# Reshaping an antibody against a Bacillus DUF1934 protein

A tyrosine stood out on one strand of the target, its ring and its backbone both met by the antibody's heavy-chain loops. The target was a DUF1934 domain-containing protein from an unclassified Bacillus, and the binder was an Fv lying across its strands.

Target sequence: MTMQNTDKQDVKVKLNTKISNGDETDTYEIVTSGTTFTKGNALYLQYTEEDDNGKTYTTLKFKEADALLMRSGVVKMRQVFSLSEVTNGHYESIYGTMATQTRTKLISHLWDEKKREGKFLFDYELFMQGNLLGQYEMVITYKEVT

Starting Fv: VH: QVQLQESGAELVRPGASVKLSCKASGYTFTDHNMNWVKQRPGQGLEWIGNIDPSNGRTNYNQKFKDKATLTVDKSSNTAYIQLSSPTSEDSAVYYCTRQSHLFDYWGQGTTLTVSA VL: DIQLTQSPALMSASPGEKVTMTCSASSSGLDIYWYQQKPRSSPKPWIYLTEDLLSGVPARFSGSGSGTSYSLTISSMEAEDAATYYCQQIGYTPYTFGGGTKLELK

Here is the predicted structure of the unmutated complex.
Amino acid sequence: MTMQNTDKQDVKVKLNTKISNGDETDTYEIVTSGTTFTKGNALYLQYTEEDDNGKTYTTLKFKEADALLMRSGVVKMRQVFSLSEVTNGHYESIYGTMATQTRTKLISHLWDEKKREGKFLFDYELFMQGNLLGQYEMVITYKEVT
Amino acid sequence: QVQLQESGAELVRPGASVKLSCKASGYTFTDHNMNWVKQRPGQGLEWIGNIDPSNGRTNYNQKFKDKATLTVDKSSNTAYIQLSSPTSEDSAVYYCTRQSHLFDYWGQGTTLTVSA
Amino acid sequence: DIQLTQSPALMSASPGEKVTMTCSASSSGLDIYWYQQKPRSSPKPWIYLTEDLLSGVPARFSGSGSGTSYSLTISSMEAEDAATYYCQQIGYTPYTFGGGTKLELK
Repeated sequence: MTMQNTDKQDVKVKLNTKISNGDETDTYEIVTSGTTFTKGNALYLQYTEEDDNGKTYTTLKFKEADALLMRSGVVKMRQVFSLSEVTNGHYESIYGTMATQTRTKLISHLWDEKKREGKFLFDYELFMQGNLLGQYEMVITYKEVT
Repeated sequence: QVQLQESGAELVRPGASVKLSCKASGYTFTDHNMNWVKQRPGQGLEWIGNIDPSNGRTNYNQKFKDKATLTVDKSSNTAYIQLSSPTSEDSAVYYCTRQSHLFDYWGQGTTLTVSA
Repeated sequence: DIQLTQSPALMSASPGEKVTMTCSASSSGLDIYWYQQKPRSSPKPWIYLTEDLLSGVPARFSGSGSGTSYSLTISSMEAEDAATYYCQQIGYTPYTFGGGTKLELK
């Protein structure tokens, strides 16, 4: 079954990431616009991130309790979230390319039908070049626009 | 309704610099990077580089860093590629293509012929 | 640079035949995008993120892959499917394309 153009839904997206490393805690917030759609049994959320270096086009694919975060553009990243194994990925920026590993502790998706709003929660440890960078709590909220 | 309209075919002599254009319509020009892709006759596709129209920042394939210069004019929603010191190896079709989560819209292509 | 090697470079199929073409990557952990190009036309997005068909792509098409091996499959060839197909990656700079597979109607 092919996806039709009318299947995509415009959303407002809010991403909050809390990063803990020892006693230090950092937070990041992104507010942007995006789209969602369903294909097969997978839910897709697409949005654009922007930093000082330019645009990054981000896709989150959620299927059967696993997730894929794919970034392309100024930042290139492939990150798989799986509760069953530590996953390999990569991260490329203007500073170079690094191998990554993700140890996922929690994957959650909730949909509020009354508010037409969805929420992803990912708790994980991120490693780059084998070194622990920190404990991550990433919350992605998306709300349908009318 | 997104459209990328490229300039017409060009015939140039070796060494004569040439500038090709790509006029965008149907979307907010500064929201999407513009890529340029080269296709030689009967051959595959090569990514030349891209430009962020909001700030003019470019990224080049190293192969084309000394060959191609990418610019934009925000007031006319137009992206440009300038090819320096063309040789017969630069004879190709040049595409502009819009970046989203893939290269989603492509211009019709501009044929460049470099004739000795 | 990530190299994408498409095979075969040229193939033929009769109507109704199953068609499979491959895109082999020099590195693992990619997602592959496919484009269809007909003569004197620009490439057209066909498959997104390895397996997802773009709007308007007939359901007889499918994409798959993991590791370094990716494929595009047509379950039953139709005359309109004759074209050149390119795979692409945009996970690493520079962005790269495969050399193409030209599919002809037999």

Every structure and every effect on binding described here was computed, with nothing measured at the bench. HC and LC mark the binder's heavy and light chains, each numbered sequentially. Each mutant was built on the best design so far, the incumbent, and compared with it.

## Glutamine in place of LC Asp52, phenylalanine in place of LC Leu53

This pair of CDR-L2 mutations ranked worse than the starting design. The glutamine kept aspartate's hydrogen bond and packing with target Tyr44 and also reached target Phe37 and Lys39. The phenylalanine leaned on that lysine, which leucine had only grazed. However, LC Tyr48 lost its hydrogen bonds to target Gln46 and Thr59, which may have offset the gains.

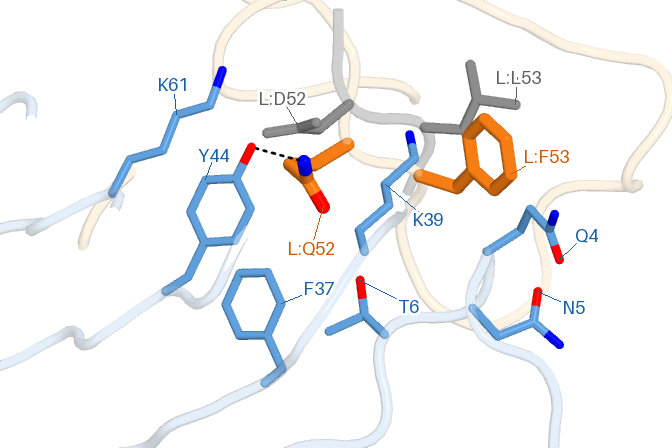
Glutamine in place of LC Asp52 and phenylalanine in place of LC Leu53, with old side chains gray, new ones orange, and target residues, including Phe37, Lys39 and Tyr44, blue. Dashes in these pictures mark polar contacts in a single prediction; some don't hold up in repeat predictions, and the text doesn't count them.

## Phenylalanine in place of LC Tyr48

This framework mutation ranked better and gave a new incumbent. Without its hydroxyl, the ring stopped hydrogen bonding to target Gln46 and Thr59 and settled against target Phe37 and Tyr44. Those aromatic neighbors plausibly suited a nonpolar ring.

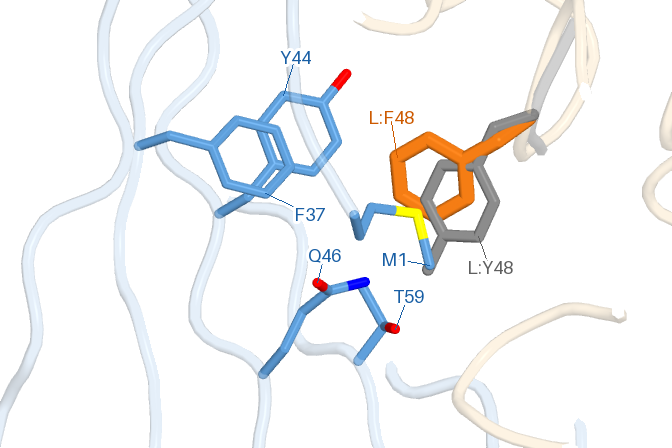
Phenylalanine in place of LC Tyr48, with target Phe37, Tyr44, Gln46 and Thr59.

## Threonine in place of LC Phe48, tryptophan in place of LC Gly91

The double mutant ranked far worse. It could not be placed reliably on the target, so its contacts were unknown. Threonine removed the ring beside target Phe37 and Tyr44, while tryptophan added bulk where the CDR-L3 backbone had bonded to target His90. Either could have been responsible.

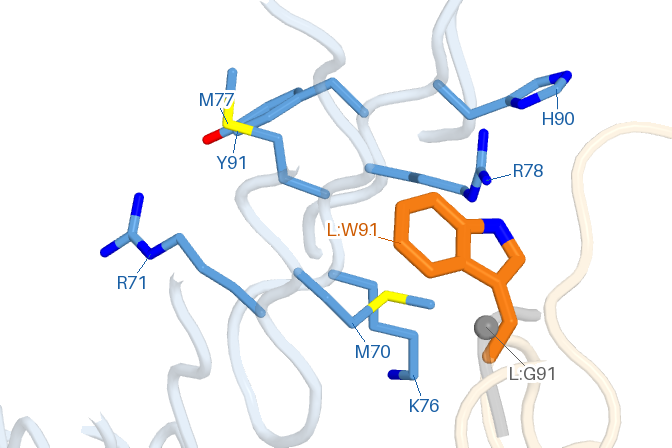
Tryptophan in place of LC Gly91, with target Met70, Lys76, Arg78 and His90.

## Arginine in place of HC Asp52, tryptophan in place of LC Phe48

With these larger side chains, the design ranked worse. In CDR-H2, aspartate's salt bridge to target Lys55 gave way to arginine resting on target Val74. The tryptophan lost phenylalanine's aromatic partners and merely brushed target Gln46 and Thr59. The antibody shifted, and HC Asp31 took over the lysine as HC Thr30 and Ser54 let go of it.

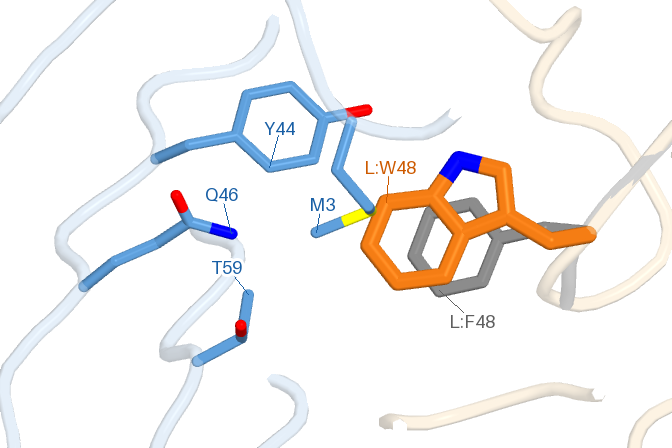
Tryptophan in place of LC Phe48 near target Tyr44, Gln46 and Thr59, with the old binder overlaid on the new pose.

## Threonine in place of LC Leu54, leucine in place of LC Tyr92

Together these ranked worse than the incumbent. Threonine gave up a CDR-L2 contact with target Met1. In CDR-L3, leucine still covered target His90 and Thr97 and added Glu92, but it lacked a hydroxyl to keep tyrosine's hydrogen bond to the histidine.

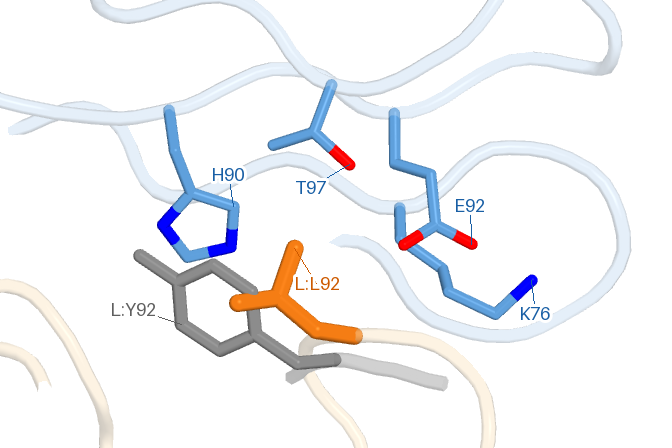
Leucine in place of LC Tyr92, with target His90, Glu92 and Thr97.

## Lysine in place of HC Arg57, glutamate in place of HC Gln99

This mutant ranked better, and both mutations were carried forward. In CDR-H2, arginine had touched and hydrogen bonded target Asn53; lysine bonded to the backbone of target Asp52 instead. In CDR-H3, glutamate stayed against target Tyr57, the tyrosine we began with, and added a hydrogen bond through its own backbone. Elsewhere, HC Tyr105 and LC Leu54 gained contacts near the target's N-terminus. Neither mutation was tested alone.

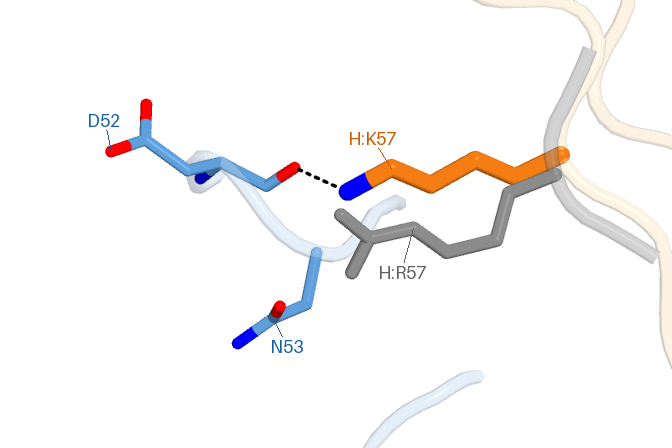
Lysine in place of HC Arg57, with target Asp52 and Asn53.

## Tyrosine in place of LC Phe48, leucine in place of LC Asp52

The combination ranked better and became the incumbent. The restored tyrosine lay against target Met3, as phenylalanine by then did. Leucine traded aspartate's hydrogen bond to target Tyr44 and salt bridge to target Lys61 for broader packing across target Phe37, Lys39 and Tyr44. Aromatic rings and a lysine's hydrocarbon stem make a plausible seat for leucine, though its contribution was not isolated.

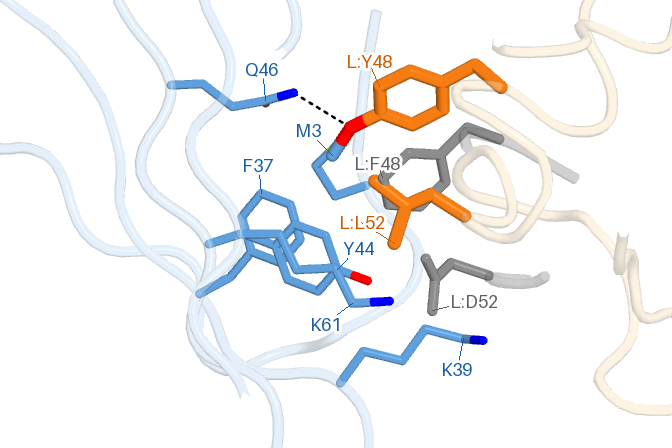
Tyrosine in place of LC Phe48 and leucine in place of LC Asp52, with target Met3, Phe37, Lys39 and Tyr44.

## Proline in place of HC Asp104

On its own, this CDR-H3 mutation ranked far worse. Aspartate had hardly reached target Met1 and proline found no lasting partner, so direct contacts explained little. Proline restricts the backbone and may have reshaped the loop: the antibody moved, losing bonds from HC Thr30 and Asp52 to target Lys55 and from HC Glu99 to target Tyr57.

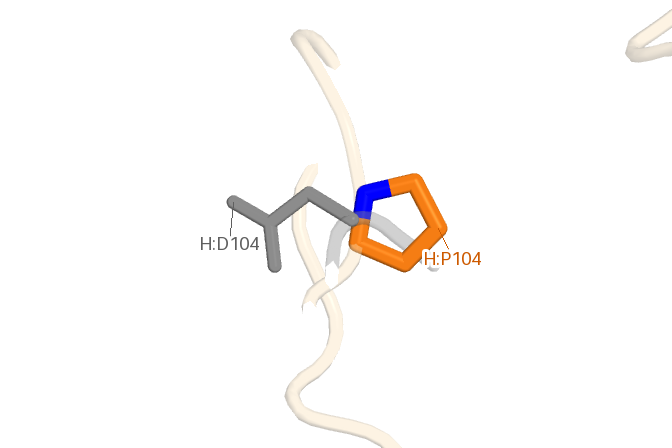
Proline in place of HC Asp104, with the old binder overlaid on the new pose and no target residue near enough to draw.

## Leucine in place of LC Tyr92, aspartate in place of LC Thr93

Changing these CDR-L3 neighbors gave a mutant that ranked worse. Leucine again forfeited the hydrogen bond to target His90. Threonine had hydrogen bonded to both target Lys76 and Glu92, whereas aspartate formed a salt bridge with the lysine but brought its negative charge close to the glutamate. A neutral hydroxyl probably fitted better between opposite charges.

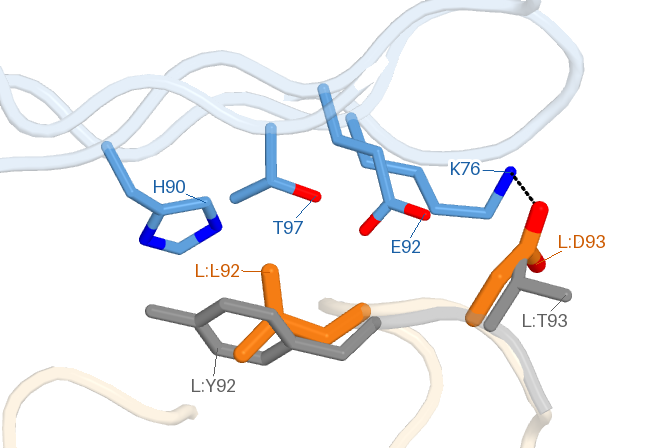
Leucine in place of LC Tyr92 and aspartate in place of LC Thr93, with target Lys76, His90 and Glu92.

## Aspartate in place of HC His101

This single mutation ranked far worse. The CDR-H3 histidine had nestled against target Gln46, Tyr57 and Thr58, and aspartate only skimmed that area. A short, charged side chain probably could neither replace the ring's packing nor repay the cost of shedding water.

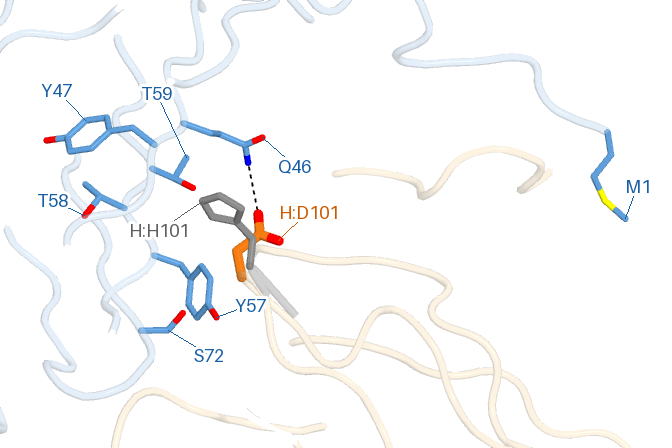
Aspartate in place of HC His101, with target Gln46, Tyr57 and Thr58.

## Lysine in place of HC Asp52, isoleucine in place of LC Leu52

Against the incumbent, this pair ranked far worse. The HC salt bridge to target Lys55 vanished, and in a shifted pose the new lysine engaged target Glu92 and the backbone of Val74. Isoleucine kept target Phe37 and Tyr44 but missed Lys39. As with arginine earlier, a positive charge here accompanied displacement, although both mutants carried a second mutation.

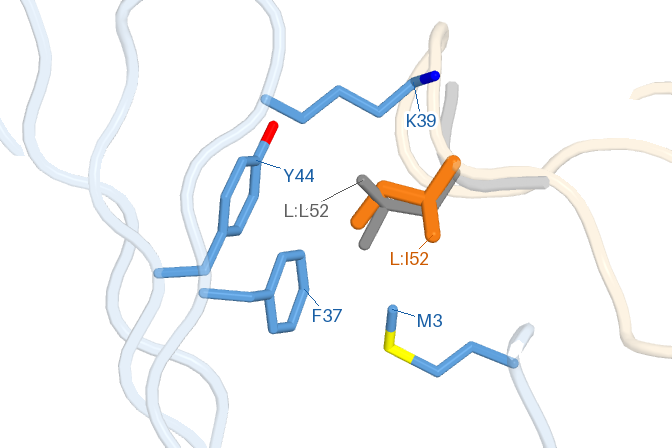
Isoleucine in place of LC Leu52, with target Phe37, Lys39 and Tyr44.

## Histidine in place of HC Asn33, tyrosine in place of LC Asp31

These CDR-H1 and CDR-L1 mutations ranked worse. Histidine made hydrogen bonds with target Lys55 and Tyr57, which asparagine by then scarcely touched. Tyrosine spread over target Leu68, Met70 and Arg78, replacing aspartate's salt bridge to the arginine with a hydrogen bond. The lost charge pairing may have outweighed the added contacts.

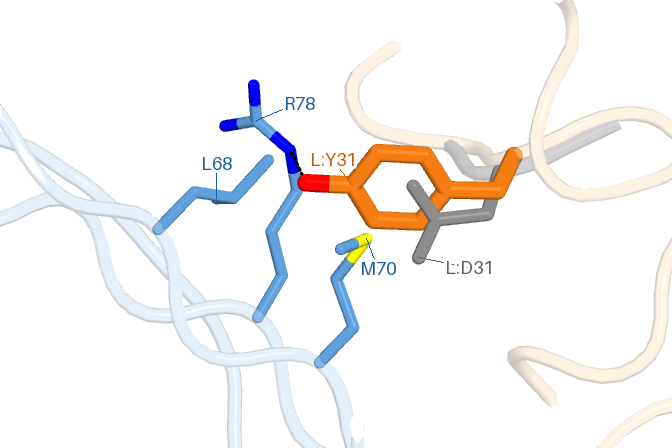
Tyrosine in place of LC Asp31, with target Leu68, Met70 and Arg78.

## Histidine in place of LC Ser55

This mutant ranked about level, and the incumbent stayed. Serine had grazed target Thr2, Met3 and Gln4, and histidine was just as loosely placed by target Gln4 and Thr6, as might be expected at the rim of an interface.

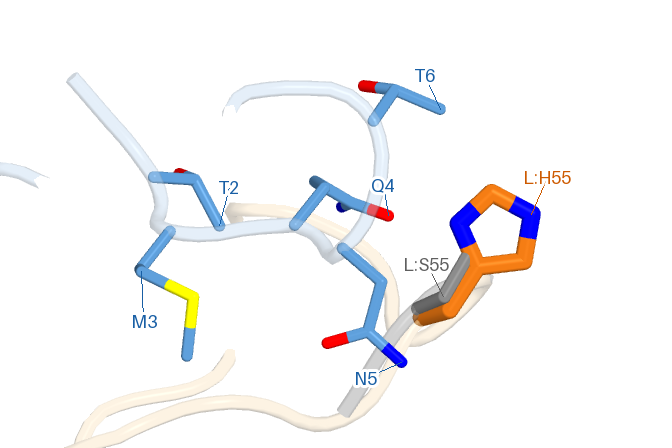
Histidine in place of LC Ser55, with target residues Thr2 through Thr6.

## Tyrosine in place of LC Leu49, asparagine in place of LC Leu52

Replacing both CDR-L2 leucines ranked far worse. Tyrosine kept the packing on target Thr59 and Met70 and added a hydrogen bond to the threonine. Asparagine bonded to target Tyr44 and still touched Lys39, but no longer covered target Phe37 or Tyr44. Polar bonds apparently made a poor exchange for nonpolar coverage, though tyrosine's bulk may also have mattered, since LC Asp31 lost touch with target Met70.

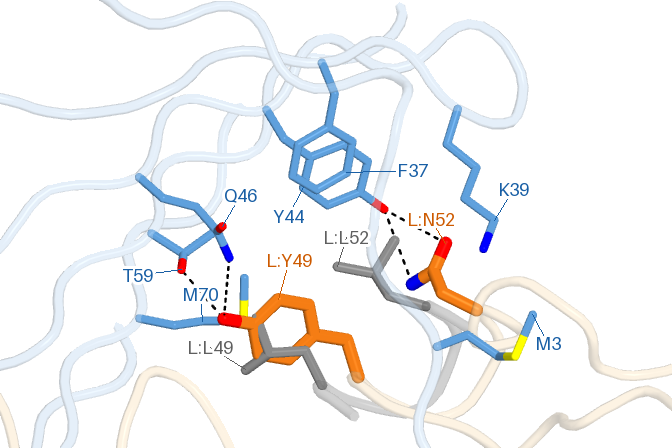
Tyrosine in place of LC Leu49 and asparagine in place of LC Leu52, with target Phe37, Tyr44, Thr59 and Met70.

## Methionine in place of HC Asp104, glutamate in place of LC Asp31

The design ranked worse with these mutations. Methionine made no stable contact where aspartate had brushed target Met1. The longer glutamate left target Met70 and Arg78 for Leu68 and a salt bridge with target Lys61. The pose moved and the HC lost bonds to target Lys55 and Tyr57, as it had with proline, so glutamate alone could not be blamed.

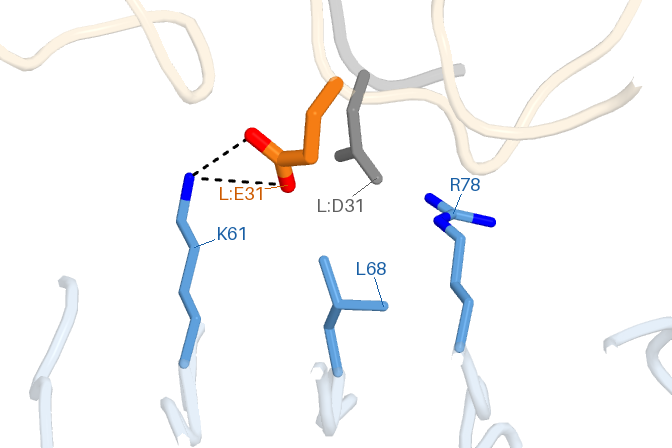
Glutamate in place of LC Asp31 near target Lys61, Leu68 and Arg78, with the old binder overlaid on the new pose.

## The mutations carried forward

The best design overall ranked far better than the start, with a confidently predicted interface. It carried lysine in place of HC Arg57, glutamate in place of HC Gln99 and leucine in place of LC Asp52. LC position 48 had returned to tyrosine.

Final Fv: VH: QVQLQESGAELVRPGASVKLSCKASGYTFTDHNMNWVKQRPGQGLEWIGNIDPSNGKTNYNQKFKDKATLTVDKSSNTAYIQLSSPTSEDSAVYYCTRESHLFDYWGQGTTLTVSA VL: DIQLTQSPALMSASPGEKVTMTCSASSSGLDIYWYQQKPRSSPKPWIYLTELLLSGVPARFSGSGSGTSYSLTISSMEAEDAATYYCQQIGYTPYTFGGGTKLELK

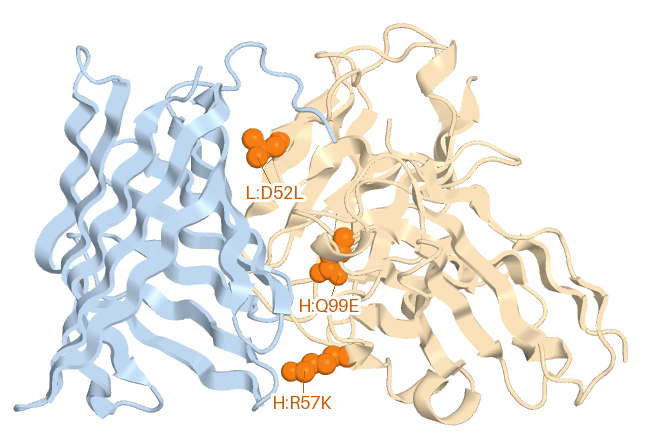
The final complex, with the target pale blue, the binder pale orange and side chains that differ from the start as orange spheres.

So what did this target want? On the HC, the predictions favored the His101 ring against target Gln46, Tyr57 and Thr58, an acid at position 52 facing target Lys55, and Lys57 together with Glu99.

On the LC, they favored leucine at position 52 on target Phe37, Lys39 and Tyr44, another leucine at 49 on target Thr59 and Met70, and phenylalanine or tyrosine at 48. They also favored a short acid at LC 31 for target Arg78, tyrosine at LC 92 for target His90, and a neutral hydroxyl at LC 93 between target Lys76 and Glu92.

The clearest things to avoid were aspartate at HC 101 and proline at HC 104, each tested alone. Paired mutations argued more tentatively against a positive charge at HC 52, bulk at LC 91 and an amide at LC 52. Above all, the predictions favored keeping the pose, since every mutant that shifted it ranked worse despite finding new contacts.